# Nanobody mutants against a Devosia DUF3572 protein

The starting design is a 118-residue nanobody (VHH) that sits against a largely helical face of its target, a DUF3572 domain-containing protein from Devosia. The structures and effects on binding described here are all computed predictions, and none has been measured.

Target sequence, possibly a single domain of the protein: MTFTSRFPEDEKKQKSTSHKQFAEAALGYLAAAPDELARFMAAAGYDPDQLRSAIDSNELDLALMDYFATNEPALLAMCSNMKLDVESFMAAWRRLNGAL

Starting design: EVQLQESGGGLVQAGGSLRLSCAASGSTISDYIMGWYRQAPGKQREVVAVILPSGFTYYVDSVKGRFTISRDNAKNTVYLQMNSLKPEDTAVYYCNVLGLLSDSPGEWGKGTLVTVSS

This is the structural model for those sequences.
């Protein structure tokens, strides 16, 4: 893998936009799954007011992606319901975490 | 502090349609995650549909393709269009602000009864 040619300016924009789409879908799924939402909030340390204030923040997006990336059964259920490709989700998550 | 009032319920034949309204006052709802929920007799309340501030929507599988949640921020109102109604949709329907659910059990609206006859 040639690292230096991997992230031109256009690809950085694409990657950032791509992870926001996954985080949005994850939040939509949780909003319709109260038990899973409660588990996410407990794991990530949000109360309801903090969650509302954090909507659209990069911090919440990362927390959402981390939660699902580290909980395979929840990830598979969410991706199935939201018609997302699991491997694309994981690739976006790995890019956010700087995996090399 | 947001106050919610559900309306639009009633008795309808199977295959029919209803449109529920959730009028909000006391606070603007444009920044809130809003949801419709229902509770059938003797059952736990369940989520039906949610809408995010971005306009993104999600539906429980049993209503996908039949129900549509929408928001009119100018009217501070959330709607649930229910088409192709089935007797299994019979329930009291509630709207609520998701970001407040876990802390205040008394924040549910009065609800609106939907009865679908066969």
């Amino acid at each position: 893998m040639t690292f230096t040619s991997r992230f031109p300016e256009d690809e950085k924009k694409q990657k950032s936009t791509s992870h926001k789409q996954f985080a949005e879908a994850a939040l939509g799924y949780l909003a319709a799954a109260p038990d899973e939402l409660a588990r996410f909030m407990a794991a990530a340390g949000y109360d309801p007011d903090q969650l509302r204030s954090a909507i659209d923040s990069n911090e919440l997006d990362l927390a959402l992606m981390d939660y699902f990336a580290t909980n395979e059964p929840a990830l598979l259920a969410m991706c199935s319901n939201m018609k997302l490709d699991v491997e694309s989700f994981m690739a976006a998550w790995r890019r956010l975490n700087g995996a090399l | 502090e947001v106050q919610l009032q559900e309306s639009g319920g009633g008795l309808v034949q199977a295959g029919g349609s209803l449109r529920l309204s959730c009028a909000a006052s006391g606070s603007t709802i444009s920044d809130y995650i809003m949801g419709w929920y229902r509770q059938a007799p003797g059952k736990q309340r369940e989520v039906v549909a949610v809408i995010l501030p971005s306009g993104f929507t999600y539906y429980v599988d049993s209503v996908k393709g039949r129900f549509t949640i929408s928001r009119d921020n100018a009217k501070n109102t959330v709607y649930l269009q229910m088409n192709s109604l089935k007797p299994e949709d019979t329930a009291v329907y509630y709207c609520n602000v998701l970001g407040l659910l876990s802390d205040s059990p008394g924040e549910w609206g009065k609800g609106t009864l939907v009865t679908v006859s066969s």

Residues are numbered sequentially along each chain, without an antibody numbering scheme. The binder's CDR2 lies along the target helix running through E24 to A32, using L52, S54, F56 and Y58, with framework residue V47 alongside. In CDR1, Y32 rests on target R52 and I33 on target L27 and I55, while L98 in CDR3 reaches target L37. Each mutant is built on, and compared with, the best design so far, called the parent.

## 1. L52M

L52M is predicted to produce much weaker binding. In the parent, this CDR2 leucine sits against target L27 and G28, whereas the mutant cannot be placed on the target with confidence. Glycine leaves the helix surface exposed, and a compact, branched leucine may fit there better than a longer, flexible methionine. The starting design remains the parent.

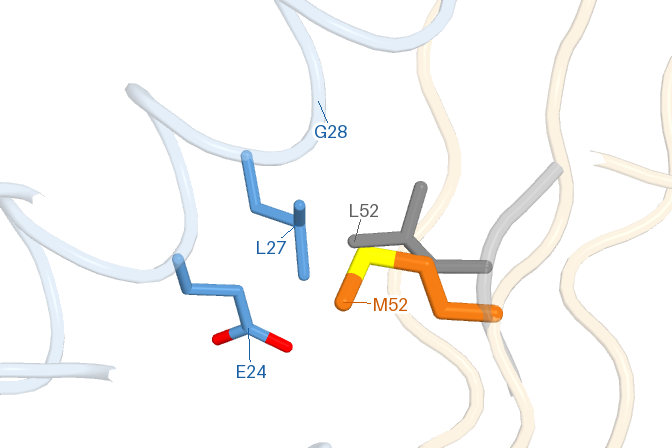
L52M near target E24, L27 and G28, with the old side chain in gray, the new one in orange and target residues in blue. The close-ups each come from a single predicted structure, whose polar contacts are dashed; the description keeps to bonds found in a majority of the models.

## 2. Y32D

Under Y32D, interaction with the target is predicted to be favoured. The CDR1 tyrosine lies against target R52, and the aspartate forms a salt bridge with the same arginine. Pairing opposite charges appears to be worth more here than the contact made by the ring. Y32D is carried forward.

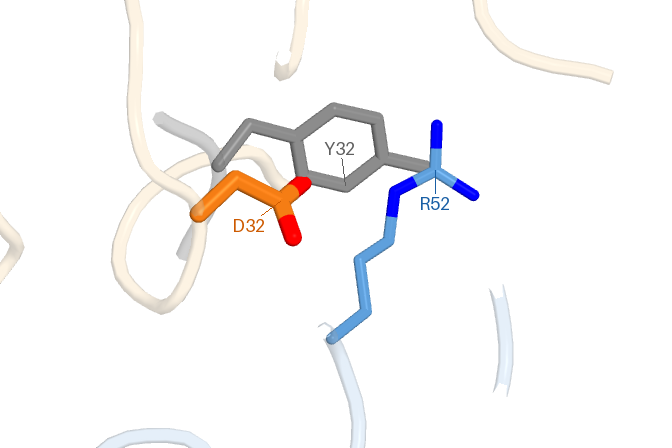
Y32D beside target R52.

## 3. S104D

S104D is modelled as a roughly affinity-neutral change. Neither serine nor aspartate makes a lasting target contact from this CDR3 position, so the new charge has no evident partner. The pose moves and binder Y58 stops leaning on target N81, at no apparent cost. The parent stays as it is.

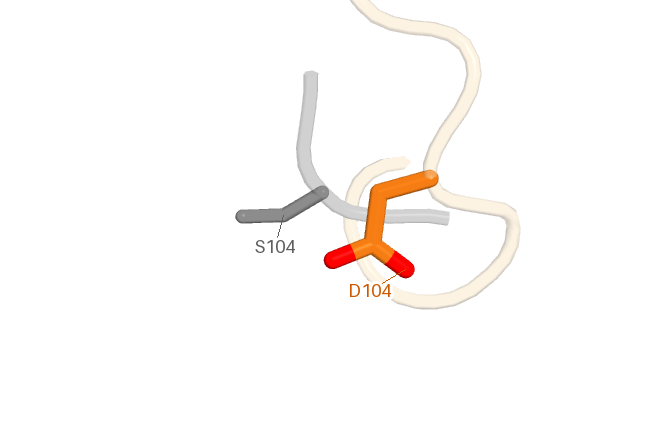
S104D, with the old binder overlaid on the new pose and no target residue near enough to draw.

## 4. I33T/F56E

As for I33T/F56E, the binder is expected to end up binding far worse. The parent's I33 in CDR1 contacts target L27 and I55, and its F56 in CDR2 covers target E24, A25 and M82. The mutant has no reliable bound pose. Both mutations make a hydrophobic contact residue more polar, and E56 could also repel target E24, but their effects cannot be separated. Neither is kept.

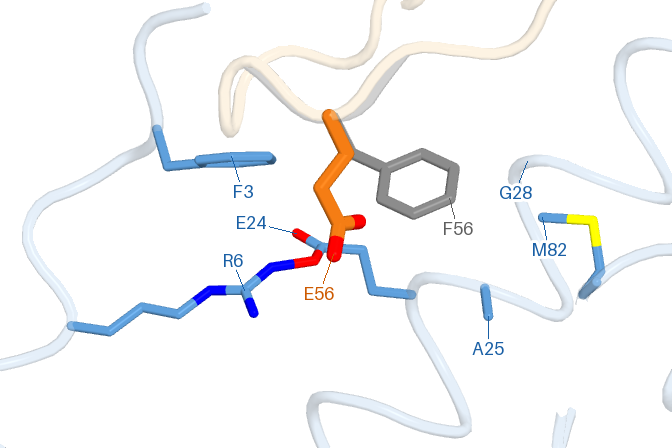
F56E overlaid on the parent's pose, with target F3, R6, E24, A25, G28 and M82.

## 5. D31Y

With D31Y applied, predicted binding is about the same. This CDR1 position only grazes target I55, whether it holds aspartate or tyrosine. It seems too peripheral for the larger ring to find useful surface, and D31 is retained.

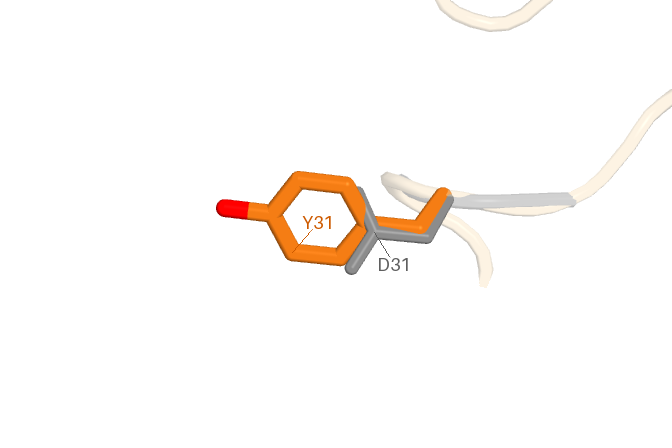
D31Y, with no target residue close enough to be shown.

## 6. D32Y/P53K

D32Y/P53K produces far weaker binding in the prediction. The mutations remove the aspartate paired with target R52 and the CDR2 proline resting on target I55, and no dependable pose emerges. Because the starting design docks with Y32, suspicion falls mainly on P53K. Lysine probably suits a hydrophobic neighbour poorly, and the loop may also need proline's rigidity. The parent keeps D32 and P53.

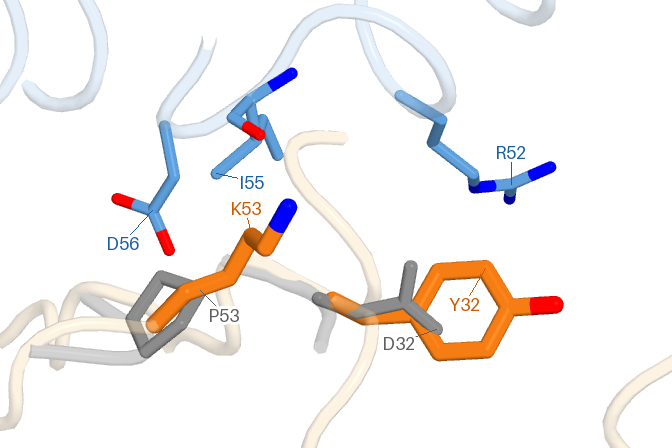
D32Y/P53K overlaid on the parent's pose, with target R52, I55 and D56.

## 7. S54Y

Under S54Y, the modelled interaction is strongly disfavoured. The parent's S54 in CDR2 hydrogen-bonds to target E24, while the mutant finds no convincing placement. Tyrosine also has a hydroxyl, but carries it at the end of a bulky ring, probably too far out to make the same bond. The mutation is dropped.

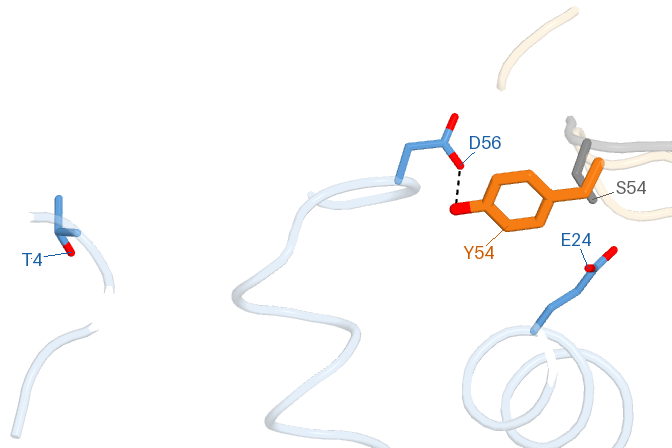
S54Y with target T4, E24 and D56.

## 8. S54P

S54P is predicted to reduce affinity sharply. The serine's hydrogen bond to target E24 again gives way to an uncertain pose. Proline cannot donate a hydrogen bond, and it further constrains the backbone next to binder P53. Together with S54Y, this suggests that the site needs a small donor. S54 stays.

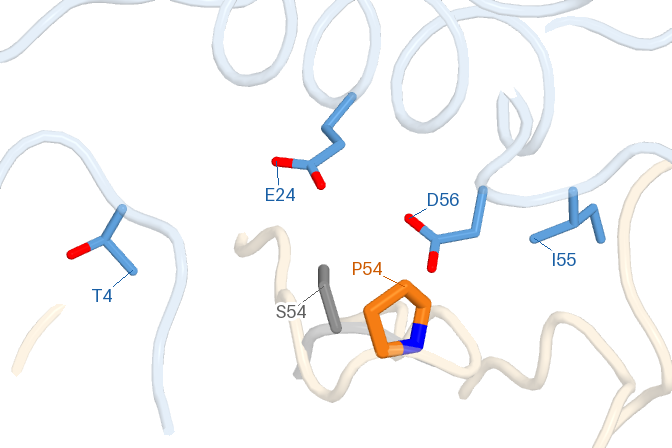
S54P with target T4, E24, I55 and D56.

## 9. L52F

With L52F, the binder is computed to bind much worse. In the current parent, L52 nestles against target E24, L27 and G28, but the phenylalanine mutant does not settle into a trustworthy pose. Methionine and phenylalanine are both hydrophobic, so the position appears to select for leucine's size and shape. L52 is retained.

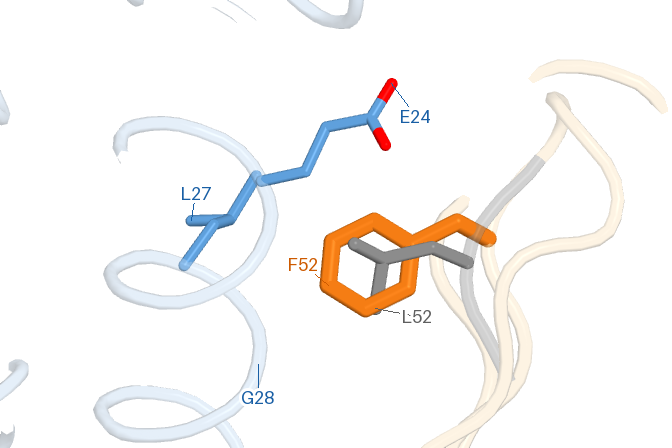
L52F against target E24, L27 and G28.

## 10. F56P

With F56P applied, binding is predicted to be reduced. The phenylalanine spans target E24, A25 and M82, while proline only brushes E24. As the binder shifts, its Y58 gains contact with target G28 but loses A32 and N81, including the hydrogen bond to N81. The likely cost is the surface that the ring covered, perhaps along with a change in loop shape. The parent is unchanged.

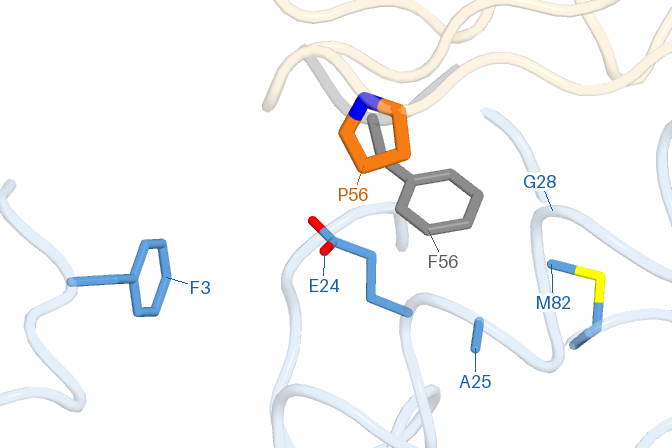
F56P with target F3, E24, A25, G28 and M82.

## 11. Y58V

What Y58V produces is much tighter predicted binding. The CDR2 tyrosine contacts target A32, N81 and M82 and hydrogen-bonds to N81. Valine gives up N81 and M82 and sits on target G28 and A32. The pose adjusts, and binder D32 now presses against target R52 as well. A slimmer side chain plausibly lets the binder seat better on these small helix residues, outweighing the lost hydrogen bond. Y58V joins Y32D in the parent.

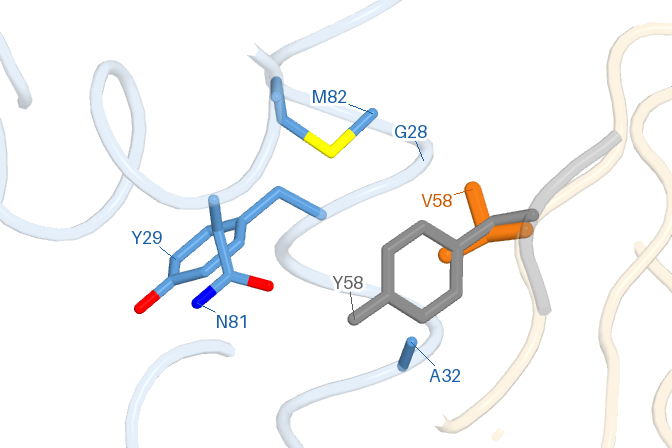
Y58V with target G28, Y29, A32, N81 and M82.

## 12. I33L/V58M

Under I33L/V58M, the predicted interaction is favoured. At binder position 33, leucine keeps target L27 and trades I55 for A31. At position 58, methionine keeps target G28, leaves A32 and reaches F3 and M82.

The binder moves again. Its S27 gains a hydrogen bond to target R52, its Y37 bonds to the backbone of target A31, and its E46 meets target M1. Meanwhile binder V50 eases off target A31, and binder L52 leaves target L27 and G28. Methionine may offer reach without tyrosine's rigid bulk, but neither mutation can be credited alone. Both are carried forward.

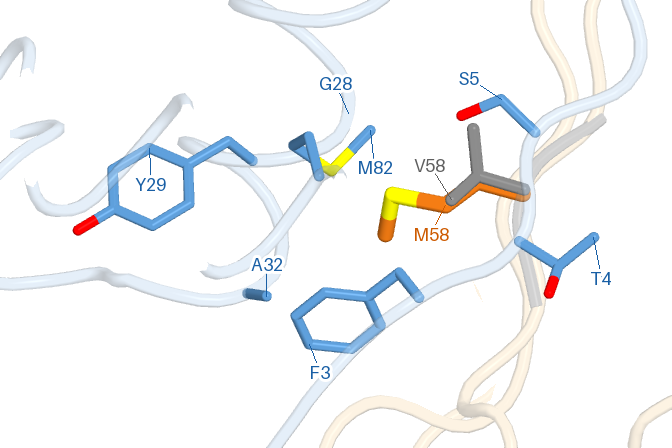
V58M, with the old binder overlaid on the new pose, among target F3, T4, S5, G28, Y29, A32 and M82.

## 13. S27T/V50Y

S27T/V50Y is modelled as a strongly affinity-reducing change. The parent's S27 in CDR1 hydrogen-bonds to target R52, and its V50 in CDR2 only skims target A31. The mutant's position on the target is unresolved. Threonine retains a hydroxyl, so crowding by the much larger tyrosine is a plausible cause, though neither mutation is tested alone. Both are discarded.

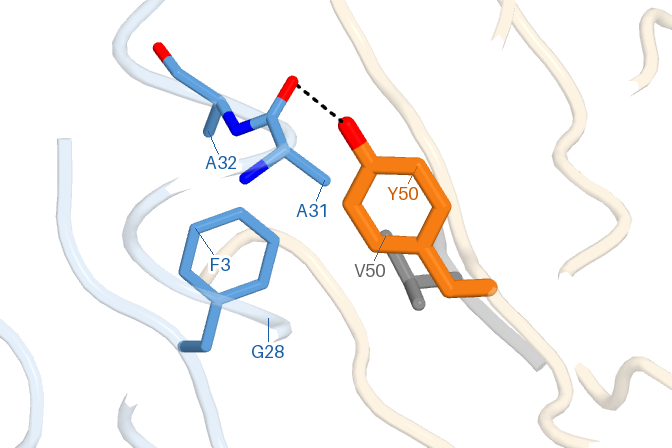
V50Y near target F3, G28, A31 and A32.

## 14. Y59L

As for Y59L, the binder is expected to bind about as well as before. This CDR2 residue forms a backbone-to-backbone hydrogen bond with T4 in the target's N-terminal strand, and leucine preserves it. Binder L33 loses contact with target A31 without evident penalty. A main-chain interaction would explain why the side chain matters little. The parent keeps Y59.

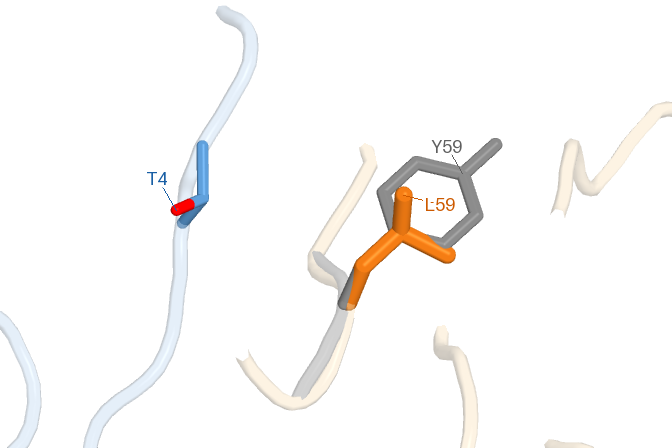
Y59L beside target T4.

## 15. F56H/L101T

With F56H/L101T applied, computed binding is greatly reduced. In this parent, F56 contacts target S5, F7, E24 and A25, whereas histidine keeps F7 and hydrogen-bonds to E24. In CDR3, L101 lies on target A31 and L37, and threonine makes no consistent contact.

Binder T57 also loses its backbone bond to target R6, and binder V60 and D61 come away from target F3. The new hydrogen bond apparently cannot offset the lost hydrophobic contacts and looser strand pairing, although each mutation's share is unknown. Neither is kept.

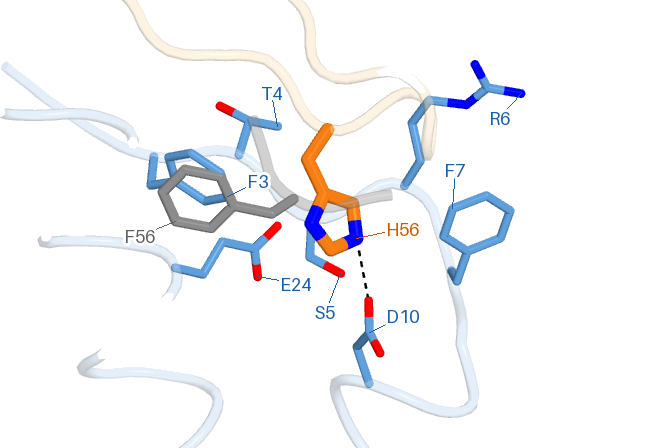
F56H with target F3, T4, S5, R6, F7, D10 and E24.

## 16. T57Q

T57Q produces essentially unaltered binding in the prediction. Both threonine and glutamine at this CDR2 position pair with target R6 backbone to backbone. Binder Y59 picks up a contact with target R6, without clear benefit. As at position 59, the main chain seems to do the work, and T57 stays.

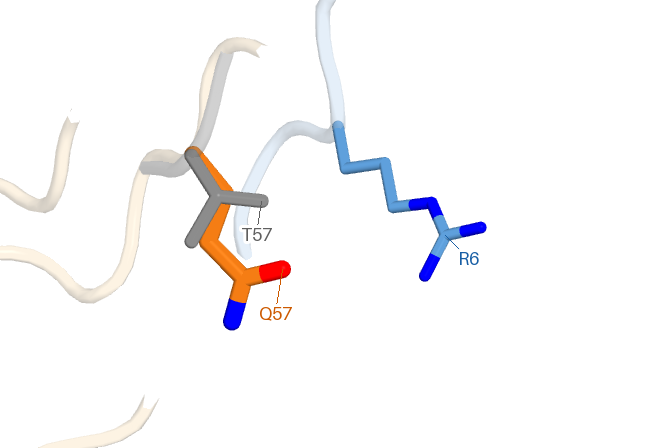
T57Q beside target R6.

## The final design

The best design comes from mutant 12 and carries Y32D/I33L/Y58M relative to the start. It is predicted to bind far better than the starting design, with a confidently modelled interface.

Final sequence: EVQLQESGGGLVQAGGSLRLSCAASGSTISDDLMGWYRQAPGKQREVVAVILPSGFTMYVDSVKGRFTISRDNAKNTVYLQMNSLKPEDTAVYYCNVLGLLSDSPGEWGKGTLVTVSS

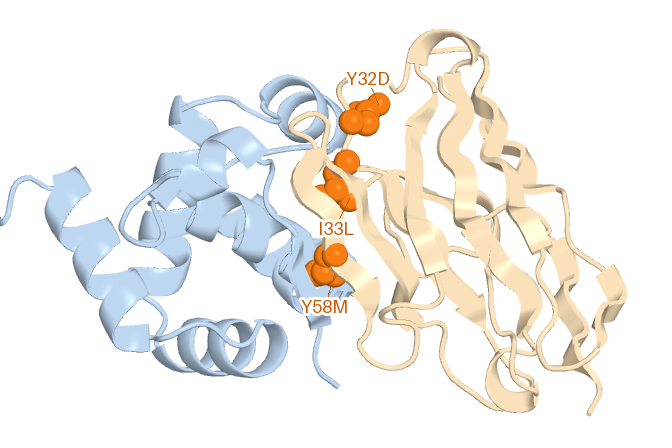
The final complex, with the target in pale blue, the binder in pale orange and side chains that differ from the start as orange spheres.

## What the target wants from a binder

The predictions favour hydrophobic side chains fitted closely to the target's helical face. In the binder, that means leucine at 52, phenylalanine at 56 and proline at 53, with L33, L98 and L101 covering the patch around target L27, A31 and L37. Position 58 prefers a non-aromatic side chain to tyrosine, either valine or, together with L33, methionine.

The favoured polar contacts are an aspartate at binder position 32 for target R52, which binder S27 also engages, and a serine at binder position 54 for target E24. Binder positions 57, 59 and 61 pair through their backbones with target R6, T4 and T2, and D61 adds a salt bridge to target K83. The side chains at 57 and 59 tolerate the changes tried, as do those at the peripheral positions 31 and 104.

The predictions argue against reshaping L52, putting a bulky residue or proline at 54, losing the ring at 56 or placing lysine at 53. Less certainly, because the mutations come in pairs, they also disfavour extra bulk at 50 and polar residues at 33, 56 and 101.